# Editing a nanobody against an orphan protein from Photobacterium

The target is an orphan protein from Photobacterium, possibly a single domain of it.

Target sequence: MDKQQAIYQIMSFGPERDSAFSIYLNAEPSADNAPFIVTKPLLIKVLNKYLTHEIDDDDLEQWANLINFRDDIDGDAIEDWLYALGNQEMMGNNGNKKANIERMLALLNHQ

Starting nanobody, numbered sequentially along its chain: QVQLVESGGGLVQAGGSLRLSCAASGFTFSNSLLGWYRQAPGKEREFVAAIFSRGSRAYYADSVKGRFTISRDNAKNTVYLQMNSLKPEDTAVYYCAVYGARSYRSEKAKVYWGQGTQVTVSS

Co-folded model of the target and the binder:
């Protein structure tokens, strides 16, 4: 699995995500590599995994924050969503979080 | 001013255990990825383990899975590496790394490195 495939496994919550972290974090940064682009369809996939309980609140927050930690992941296409996802205490209490994610999906799918 | 100080390294016999600590100051662990790397003489630095500042998920290099455990104590701003069943090939300088840490005056995440602690495993 190369670096770009590893980033995809990480960002899609794929079945090889744990080993992908080892590959990705062991890879040296390179100025010649094009960044991995996080798309709205990918965000939709991740939000659906949350709603089906495949991933939890911490997974979502970590996912959004990782985009901001790394120069090789480009989140510009989903910038409007990243702040809330990376700071979930600002999305309200736990009881409202599912409803807020469903609202995000409705807005994303309306586009 | 972000600072990372590793401790707990030393000389140990094969099969033994060590616990490394990395005390952080100048930031809180909020929204951070905490990690350990190692570098043996004449080799490139390699990833060992990582854990996010929130949640319980940890990630390990294949060479250390089942033997090493990363953990954190957010109240003490400290990340740990429990190393069990040590082998001579674990001999290296171990470095603490923090991604996503930010100083009071900075909004952008940076990668910070500690000075390292030597671990030597004799046969």
């Amino acid at each position: 699995m190369d670096k770009q495939q590893a980033i995809y496994q990480i960002m899609s919550f794929g079945p090889e995500r744990d080993s992908a972290f080892s590959i990705y974090l062991n890879a040296e940064p390179s100025a010649d590599n094009a960044p991995f682009i996080v798309t709205k369809p990918l965000l939709i996939k991740v939000l659906n995994k949350y709603l089906t309980h495949e991933i939890d609140d911490d997974d979502l927050e970590q996912w959004a924050n990782l985009i901001n930690f790394r120069d090789d992941i480009d989140g510009d296409a989903i910038e409007d969503w990243l702040y809330a996802l990376g700071n979930q205490e600002m999305m309200g209490n736990n009881g409202n979080k599912k409803a807020n994610i469903e609202r995000m999906l409705a807005l994303l799918n309306h586009q | 001013q972000v600072q990372l100080v590793e401790s707990g390294g030393g000389l140990v016999q094969a099969g033994g255990s060590l616990r490394l600590s990395c005390a952080a100051s100048g930031f809180t662990f909020s929204n951070s990825l905490l990690g350990w790397y190692r570098q043996a003489p004449g080799k490139e630095r390699e990833f060992v383990a990582a854990i996010f500042s929130r949640g319980s998920r940890a990630y390990y290099a294949d060479s250390v899975k089942g033997r090493f455990t990363i953990s954190r104590d957010n109240a003490k701003n400290t990340v740990y590496l429990q190393m069990n069943s040590l082998k001579p090939e674990d001999t290296a300088v171990y470095y603490c790394a923090v991604y996503g840490a930010r100083s009071y005056r900075s909004e952008k995440a940076k990668v910070y490195w500690g000075q390292g602690t030597q671990v030597t495993v004799s046969s």

All structures and changes in binding described here are computed predictions, not measurements.

## Step 1: Arg54Ala

Arg54Ala, in the binder's CDR2, is predicted to destabilize the complex. The arginine lies against target Glu61, forms salt bridges with Glu61 and Glu89, and hydrogen-bonds through its backbone to target Gln62. Alanine only grazes Glu61. Reach and charge disappear together, so either loss could be responsible. The starting design remains the baseline.

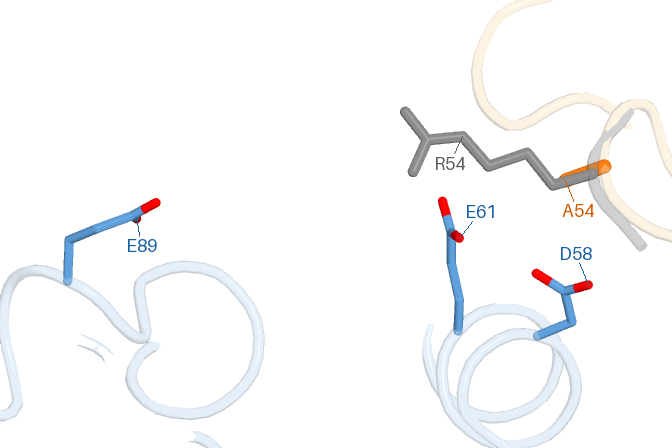
Arg54Ala near target Asp58, Glu61 and Glu89, with the old side chain in gray, the new one in orange and target residues in blue. Here and below, any dashes link polar atoms that lie close in one sampled model; the text goes by what most predictions agree on, which may be fewer bonds.

## Step 2: Asn31Gln

With Asn31Gln in CDR1, the design ranks far worse. Asparagine rests against Asn65 on a target helix. Glutamine offers the same amide one carbon farther out, but this variant cannot be placed reliably on the target, so there are no new contacts to explain the drop. Asn31 stays.

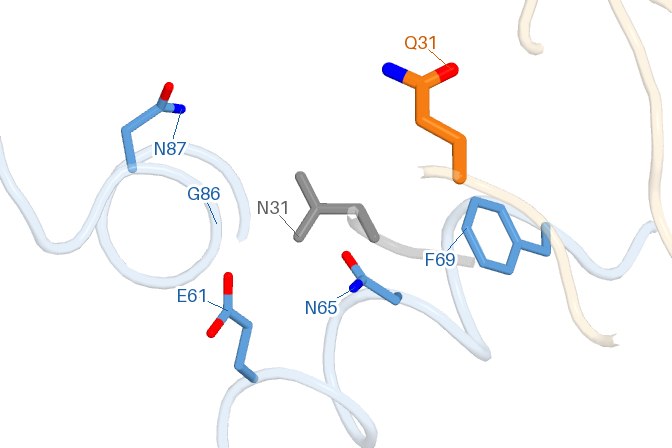
Asn31Gln with target Glu61, Asn65, Phe69, Gly86 and Asn87.

## Step 3: Ala101Pro

The CDR3 edit Ala101Pro is predicted to boost binding. Alanine has no consistent contact, whereas proline sets its ring against target Phe69. Elsewhere, binder Arg102 gains a salt bridge to target Asp71, binder Arg57 no longer sits close to the like-charged target Arg17, and binder Ala109 leaves Phe69.

Proline supplies a nonpolar surface and restricts the backbone, so it may both cover the aromatic ring and hold the loop in a useful shape. This design becomes the baseline.

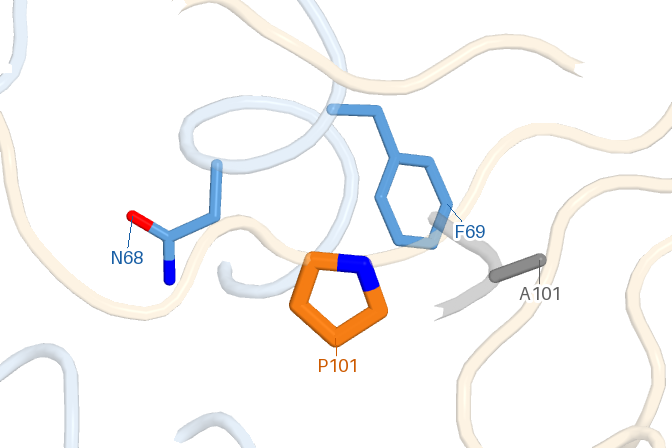
Ala101Pro beside target Asn68 and Phe69, with the old binder laid onto the new pose.

## Step 4: Arg105Asp

Arg105Asp, farther along CDR3, has a strongly negative predicted effect. In the baseline, the arginine forms salt bridges with target Asp76 and Glu79; aspartate finds no lasting partner. Binder Arg102 also loses its bridge to target Asp71, and binder Asn31 moves its hydrogen bond from target Asn65 to Glu61. A negative charge is probably ill suited to this acidic patch, and the edit is dropped.

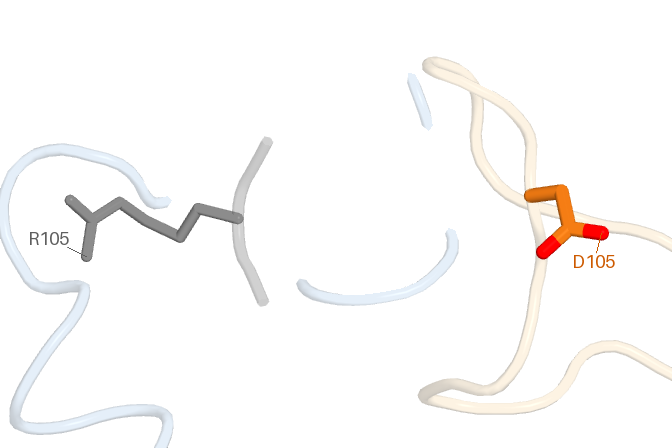
Arg105Asp, with the old binder laid onto the new pose and no target residue near enough to draw.

## Step 5: Asn31Gln with Pro101 present

On the baseline containing Pro101, Asn31Gln comes out behind in the prediction. Here the CDR1 asparagine hydrogen-bonds to target Asn65 and Asn87. Glutamine still leans on Asn65 but trades those bonds for one to the backbone of target Gly86. The shorter amide seems better spaced for this polar site, and it is retained.

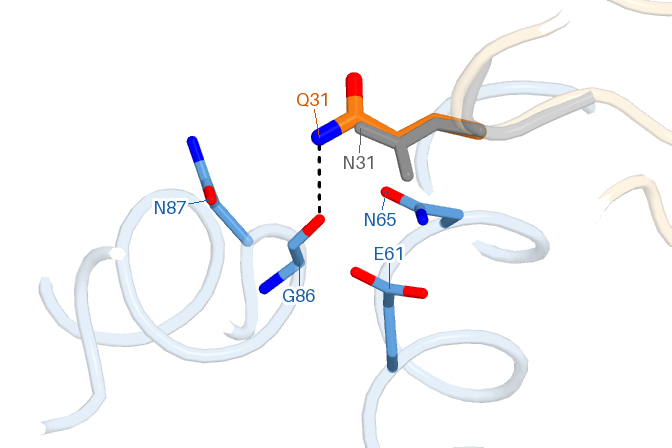
Asn31Gln among target Glu61, Asn65, Gly86 and Asn87.

## Step 6: Ala109Asn

Ala109Asn in CDR3 is predicted to diminish binding sharply. Alanine sits against Arg70 in a target loop, while its backbone hydrogen-bonds to the neighboring Asp71. Asparagine keeps the Arg70 contact but loses that bond, and the binder shifts on the target. Binder Asn31 loses its hydrogen bond to target Asn65, Leu33 parts from target Leu25, and Arg54 from target Glu89. A small side chain may be what lets this backbone approach closely. The baseline keeps alanine.

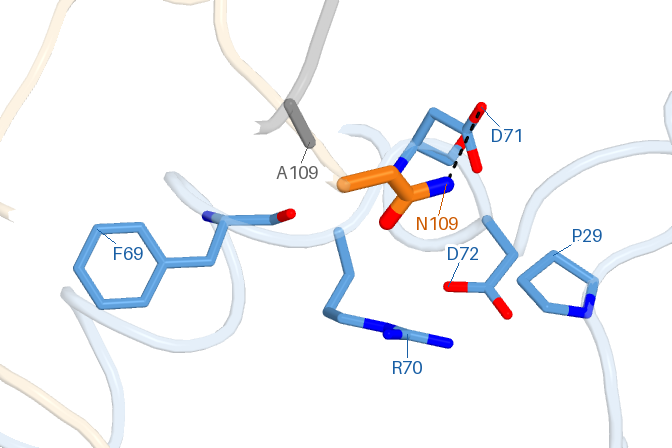
Ala109Asn with target Pro29, Phe69, Arg70, Asp71 and Asp72.

## Step 7: Arg54Gly

The design carrying Arg54Gly ranks worse. Glycine preserves the CDR2 backbone hydrogen bond to target Gln62, but gives up the packing against target Asp58 and Glu61 and the salt bridges to Glu61 and Glu89. Together with the alanine result, this suggests that the side chain contributes something the backbone alone cannot. The edit is discarded.

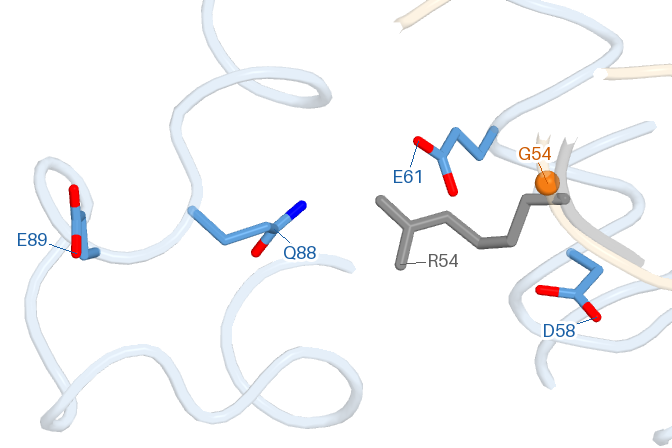
Arg54Gly near target Asp58, Glu61, Gln88 and Glu89.

## Step 8: Arg54Lys

For Arg54Lys, the predicted effect is negative. Lysine retains the salt bridge to target Glu61 and the backbone bond to Gln62, yet loses the bridge to Glu89 and the packing on Asp58 and Glu61. Positive charge alone is apparently not enough, perhaps because slender lysine covers less surface than arginine with its flat guanidinium group. The baseline is unchanged.

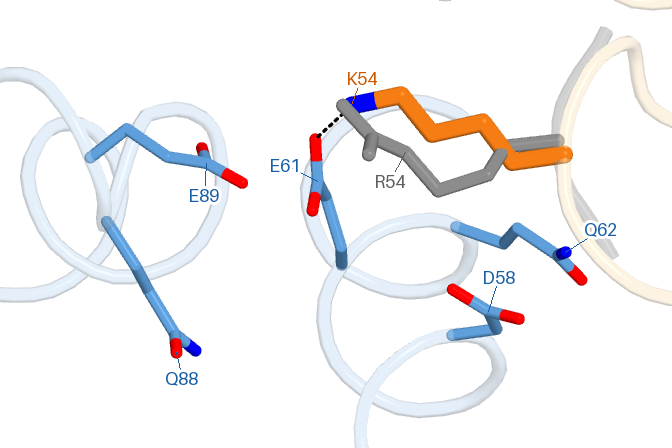
Arg54Lys with target Asp58, Glu61, Gln62, Gln88 and Glu89.

## Step 9: Pro101Leu

Pro101Leu is predicted to destabilize the complex. Although leucine is larger and also nonpolar, it merely brushes target Phe69, which proline contacts firmly. Binder Arg54 also slips off target Asp58. Since both alanine and leucine trail proline at this CDR3 position, ring shape or backbone restraint probably matters more than hydrophobic bulk. Proline stays.

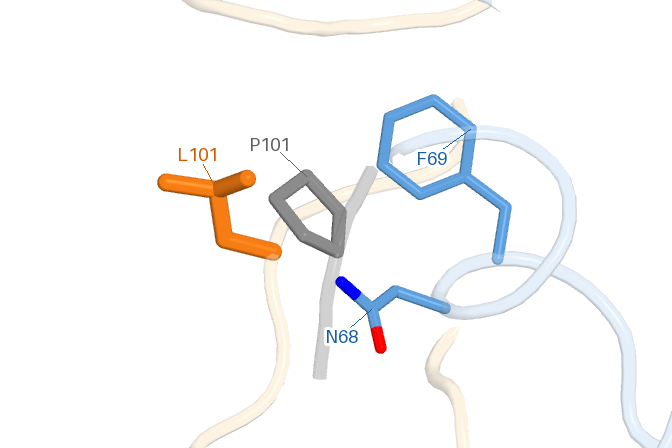
Pro101Leu beside target Asn68 and Phe69.

## Step 10: Arg105Ser

Arg105Ser falls far behind in the prediction. Serine makes no stable contact in place of the CDR3 salt bridges to target Asp76 and Glu79. Binder Ala109 gains contacts with target Asn68 and Phe69, but binder Arg54 loses its bridge to target Glu89, and binder Arg57 again approaches target Arg17.

Serine is neutral, so repulsion is unlikely to be the whole explanation for step 4. Losing arginine's long, positive side chain appears costly in itself. Arg105 is kept.

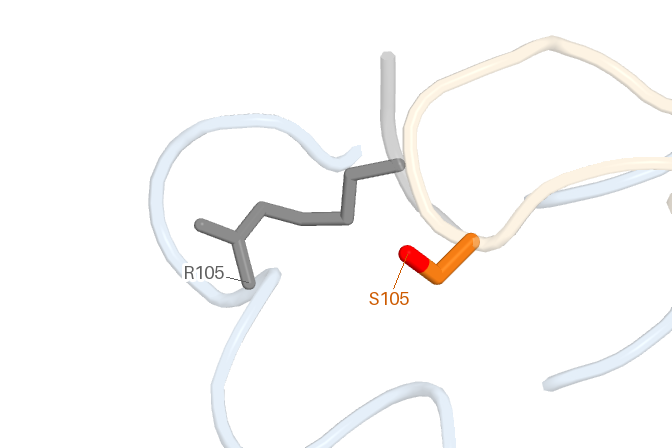
Arg105Ser, with the old binder laid onto the new pose and no target residue within drawing range.

## Step 11: Gly100Val

With Gly100Val in CDR3, the design ranks better. The residue's own contacts explain little: glycine skims target Phe69, and valine only skims Phe69 and Asn68. Around it, however, binder Tyr37 and Tyr99 gain packing on target Leu25, and Pro101 on target Asn68, while Arg54 stops packing on target Asp58 and Glu61.

Branched valine allows far fewer backbone conformations than glycine, so it may help by settling its neighbors into place. Val100 joins Pro101 in the baseline.

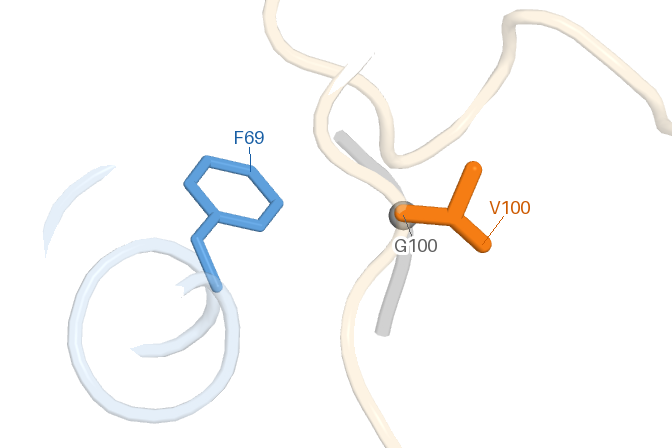
Gly100Val next to target Phe69.

## Step 12: Lys110Arg

Lys110Arg leaves predicted binding about the same. Both side chains are long and positive, and both make only glancing contact with target Phe69. This CDR3 position seems too peripheral for the difference to matter, and the baseline keeps lysine.

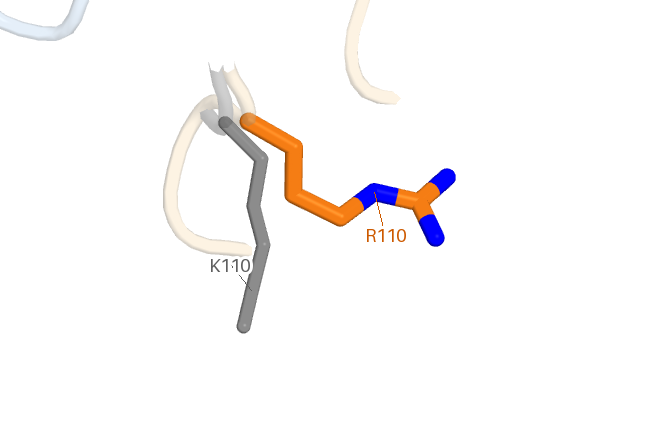
Lys110Arg, with no target residue close enough to be shown.

## Step 13: Tyr99Val

Tyr99Val, near the start of CDR3, is predicted to destabilize the complex greatly. Tyrosine spans target Leu25, Phe69 and Arg70, whereas valine reaches only Phe69. Binder Leu33 and Tyr37 also lose their packing on Leu25, and binder Tyr59 on target Asp18. The broad ring likely supports a nonpolar cluster that valine is too small to complete. The edit is not carried forward.

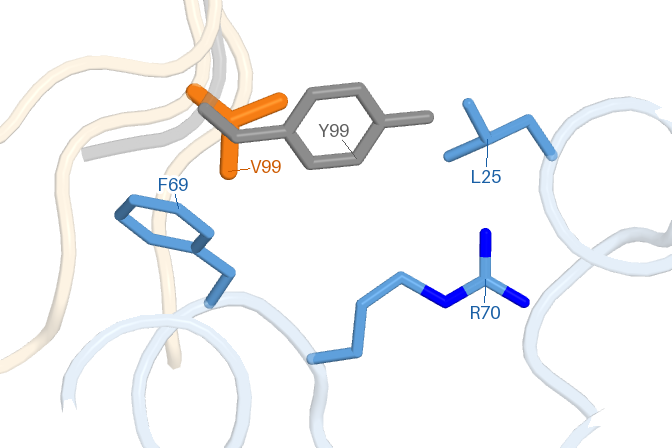
Tyr99Val with target Leu25, Phe69 and Arg70.

## Step 14: Tyr99Lys

The predicted effect of Tyr99Lys is strongly negative. Lysine reproduces none of tyrosine's packing and puts a positive charge near target Arg70. Binder Leu33 again loses target Leu25, and Asn31 its hydrogen bond to target Asn65. Repulsion may contribute, but the loss shared with valine is the aromatic ring. Tyr99 remains.

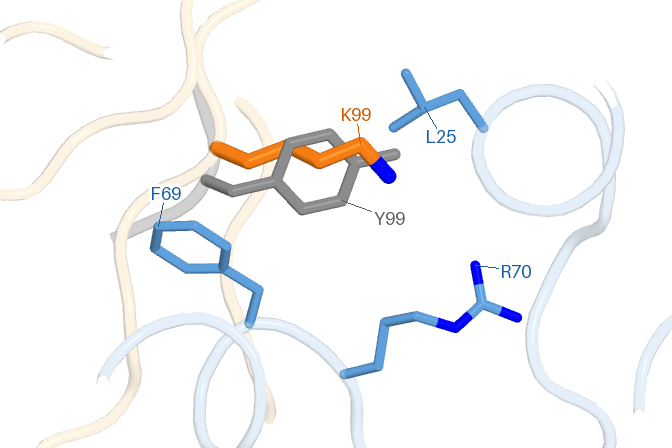
Tyr99Lys with target Leu25, Phe69 and Arg70.

## Step 15: Arg102Phe

Arg102Phe is predicted to diminish binding. This CDR3 arginine lies against target Asn68, shares a backbone-to-backbone hydrogen bond with it, bonds to the backbone of target Arg70 and forms a salt bridge with Asp71. Phenylalanine holds no regular contact, and binder Pro101 and Arg105 lose packing on target Asn68 and Asp76, respectively. A ring without charge or hydrogen-bond donors seems a poor match for this polar stretch, so arginine stays.

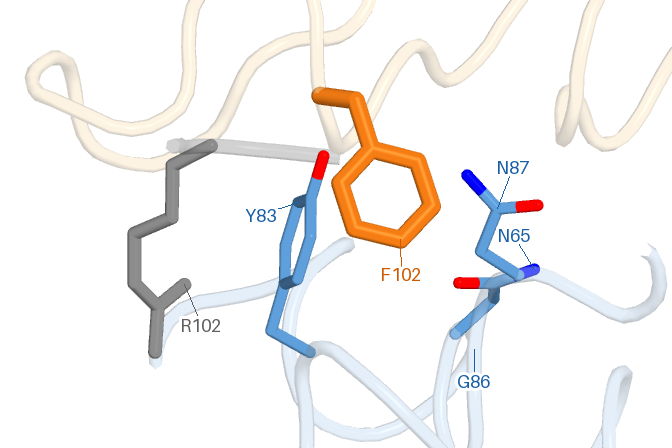
Arg102Phe with target Asn65, Tyr83, Gly86 and Asn87, the old binder laid onto the new pose.

## Step 16: Arg54Leu

Arg54Leu comes out about level in the prediction. In this baseline, the CDR2 arginine has only its salt bridge to target Glu61 and its backbone bond to Gln62. Leucine keeps that bond and replaces the bridge with packing against Glu61.

Charge therefore looks dispensable here if the side chain covers Glu61, which alanine, glycine and lysine do not do well. Those were tested on earlier baselines, where arginine had more contacts to lose, so the comparison is imperfect. Arg54 is retained.

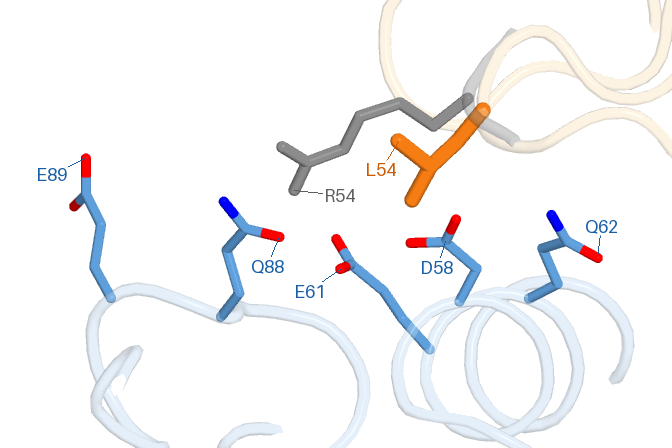
Arg54Leu with target Asp58, Glu61, Gln62, Gln88 and Glu89.

## The final design

The best design combines Ala101Pro and Gly100Val. It ranks far better than the start, and its interface is predicted with confidence.

Final sequence: QVQLVESGGGLVQAGGSLRLSCAASGFTFSNSLLGWYRQAPGKEREFVAAIFSRGSRAYYADSVKGRFTISRDNAKNTVYLQMNSLKPEDTAVYYCAVYVPRSYRSEKAKVYWGQGTQVTVSS

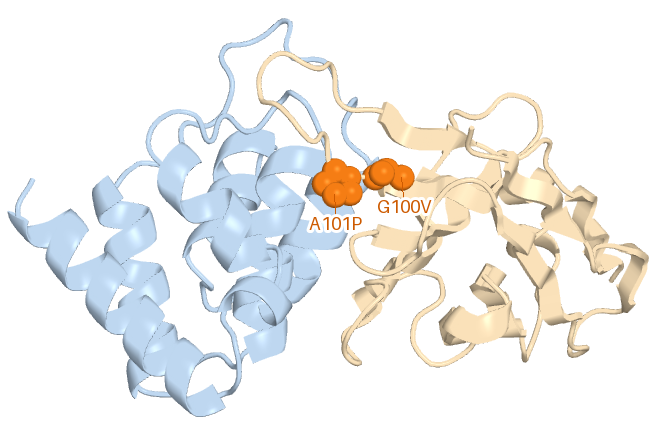
The final complex, with the target in pale blue, the binder in pale orange and the side chains that differ from the start as orange spheres.

## What this target wants from a binder

The predictions favor nonpolar cover over target Leu25 and Phe69. Binder Tyr99 provides a broad aromatic ring there, with Val100 and Pro101 probably steadying the loop. Binder Leu33, Tyr37, Phe47 and Phe52 complete this patch, while Arg57 pairs with target Asp59 and Tyr59 hydrogen-bonds to target Arg17, though none of these positions is tested.

Around that core, the predictions favor arginine at binder positions 102 and 105, facing target Asp71 and Asp76, the short amide of Asn31 against target Asn65, and small Ala109 beside target Arg70. Binder position 54 accepts arginine or leucine against target Glu61, and position 110 accepts lysine or arginine.

They disfavor removing the ring at binder position 99 or 101, giving up either of those CDR3 arginines, enlarging residue 31 or 109, and placing alanine, glycine or lysine at 54.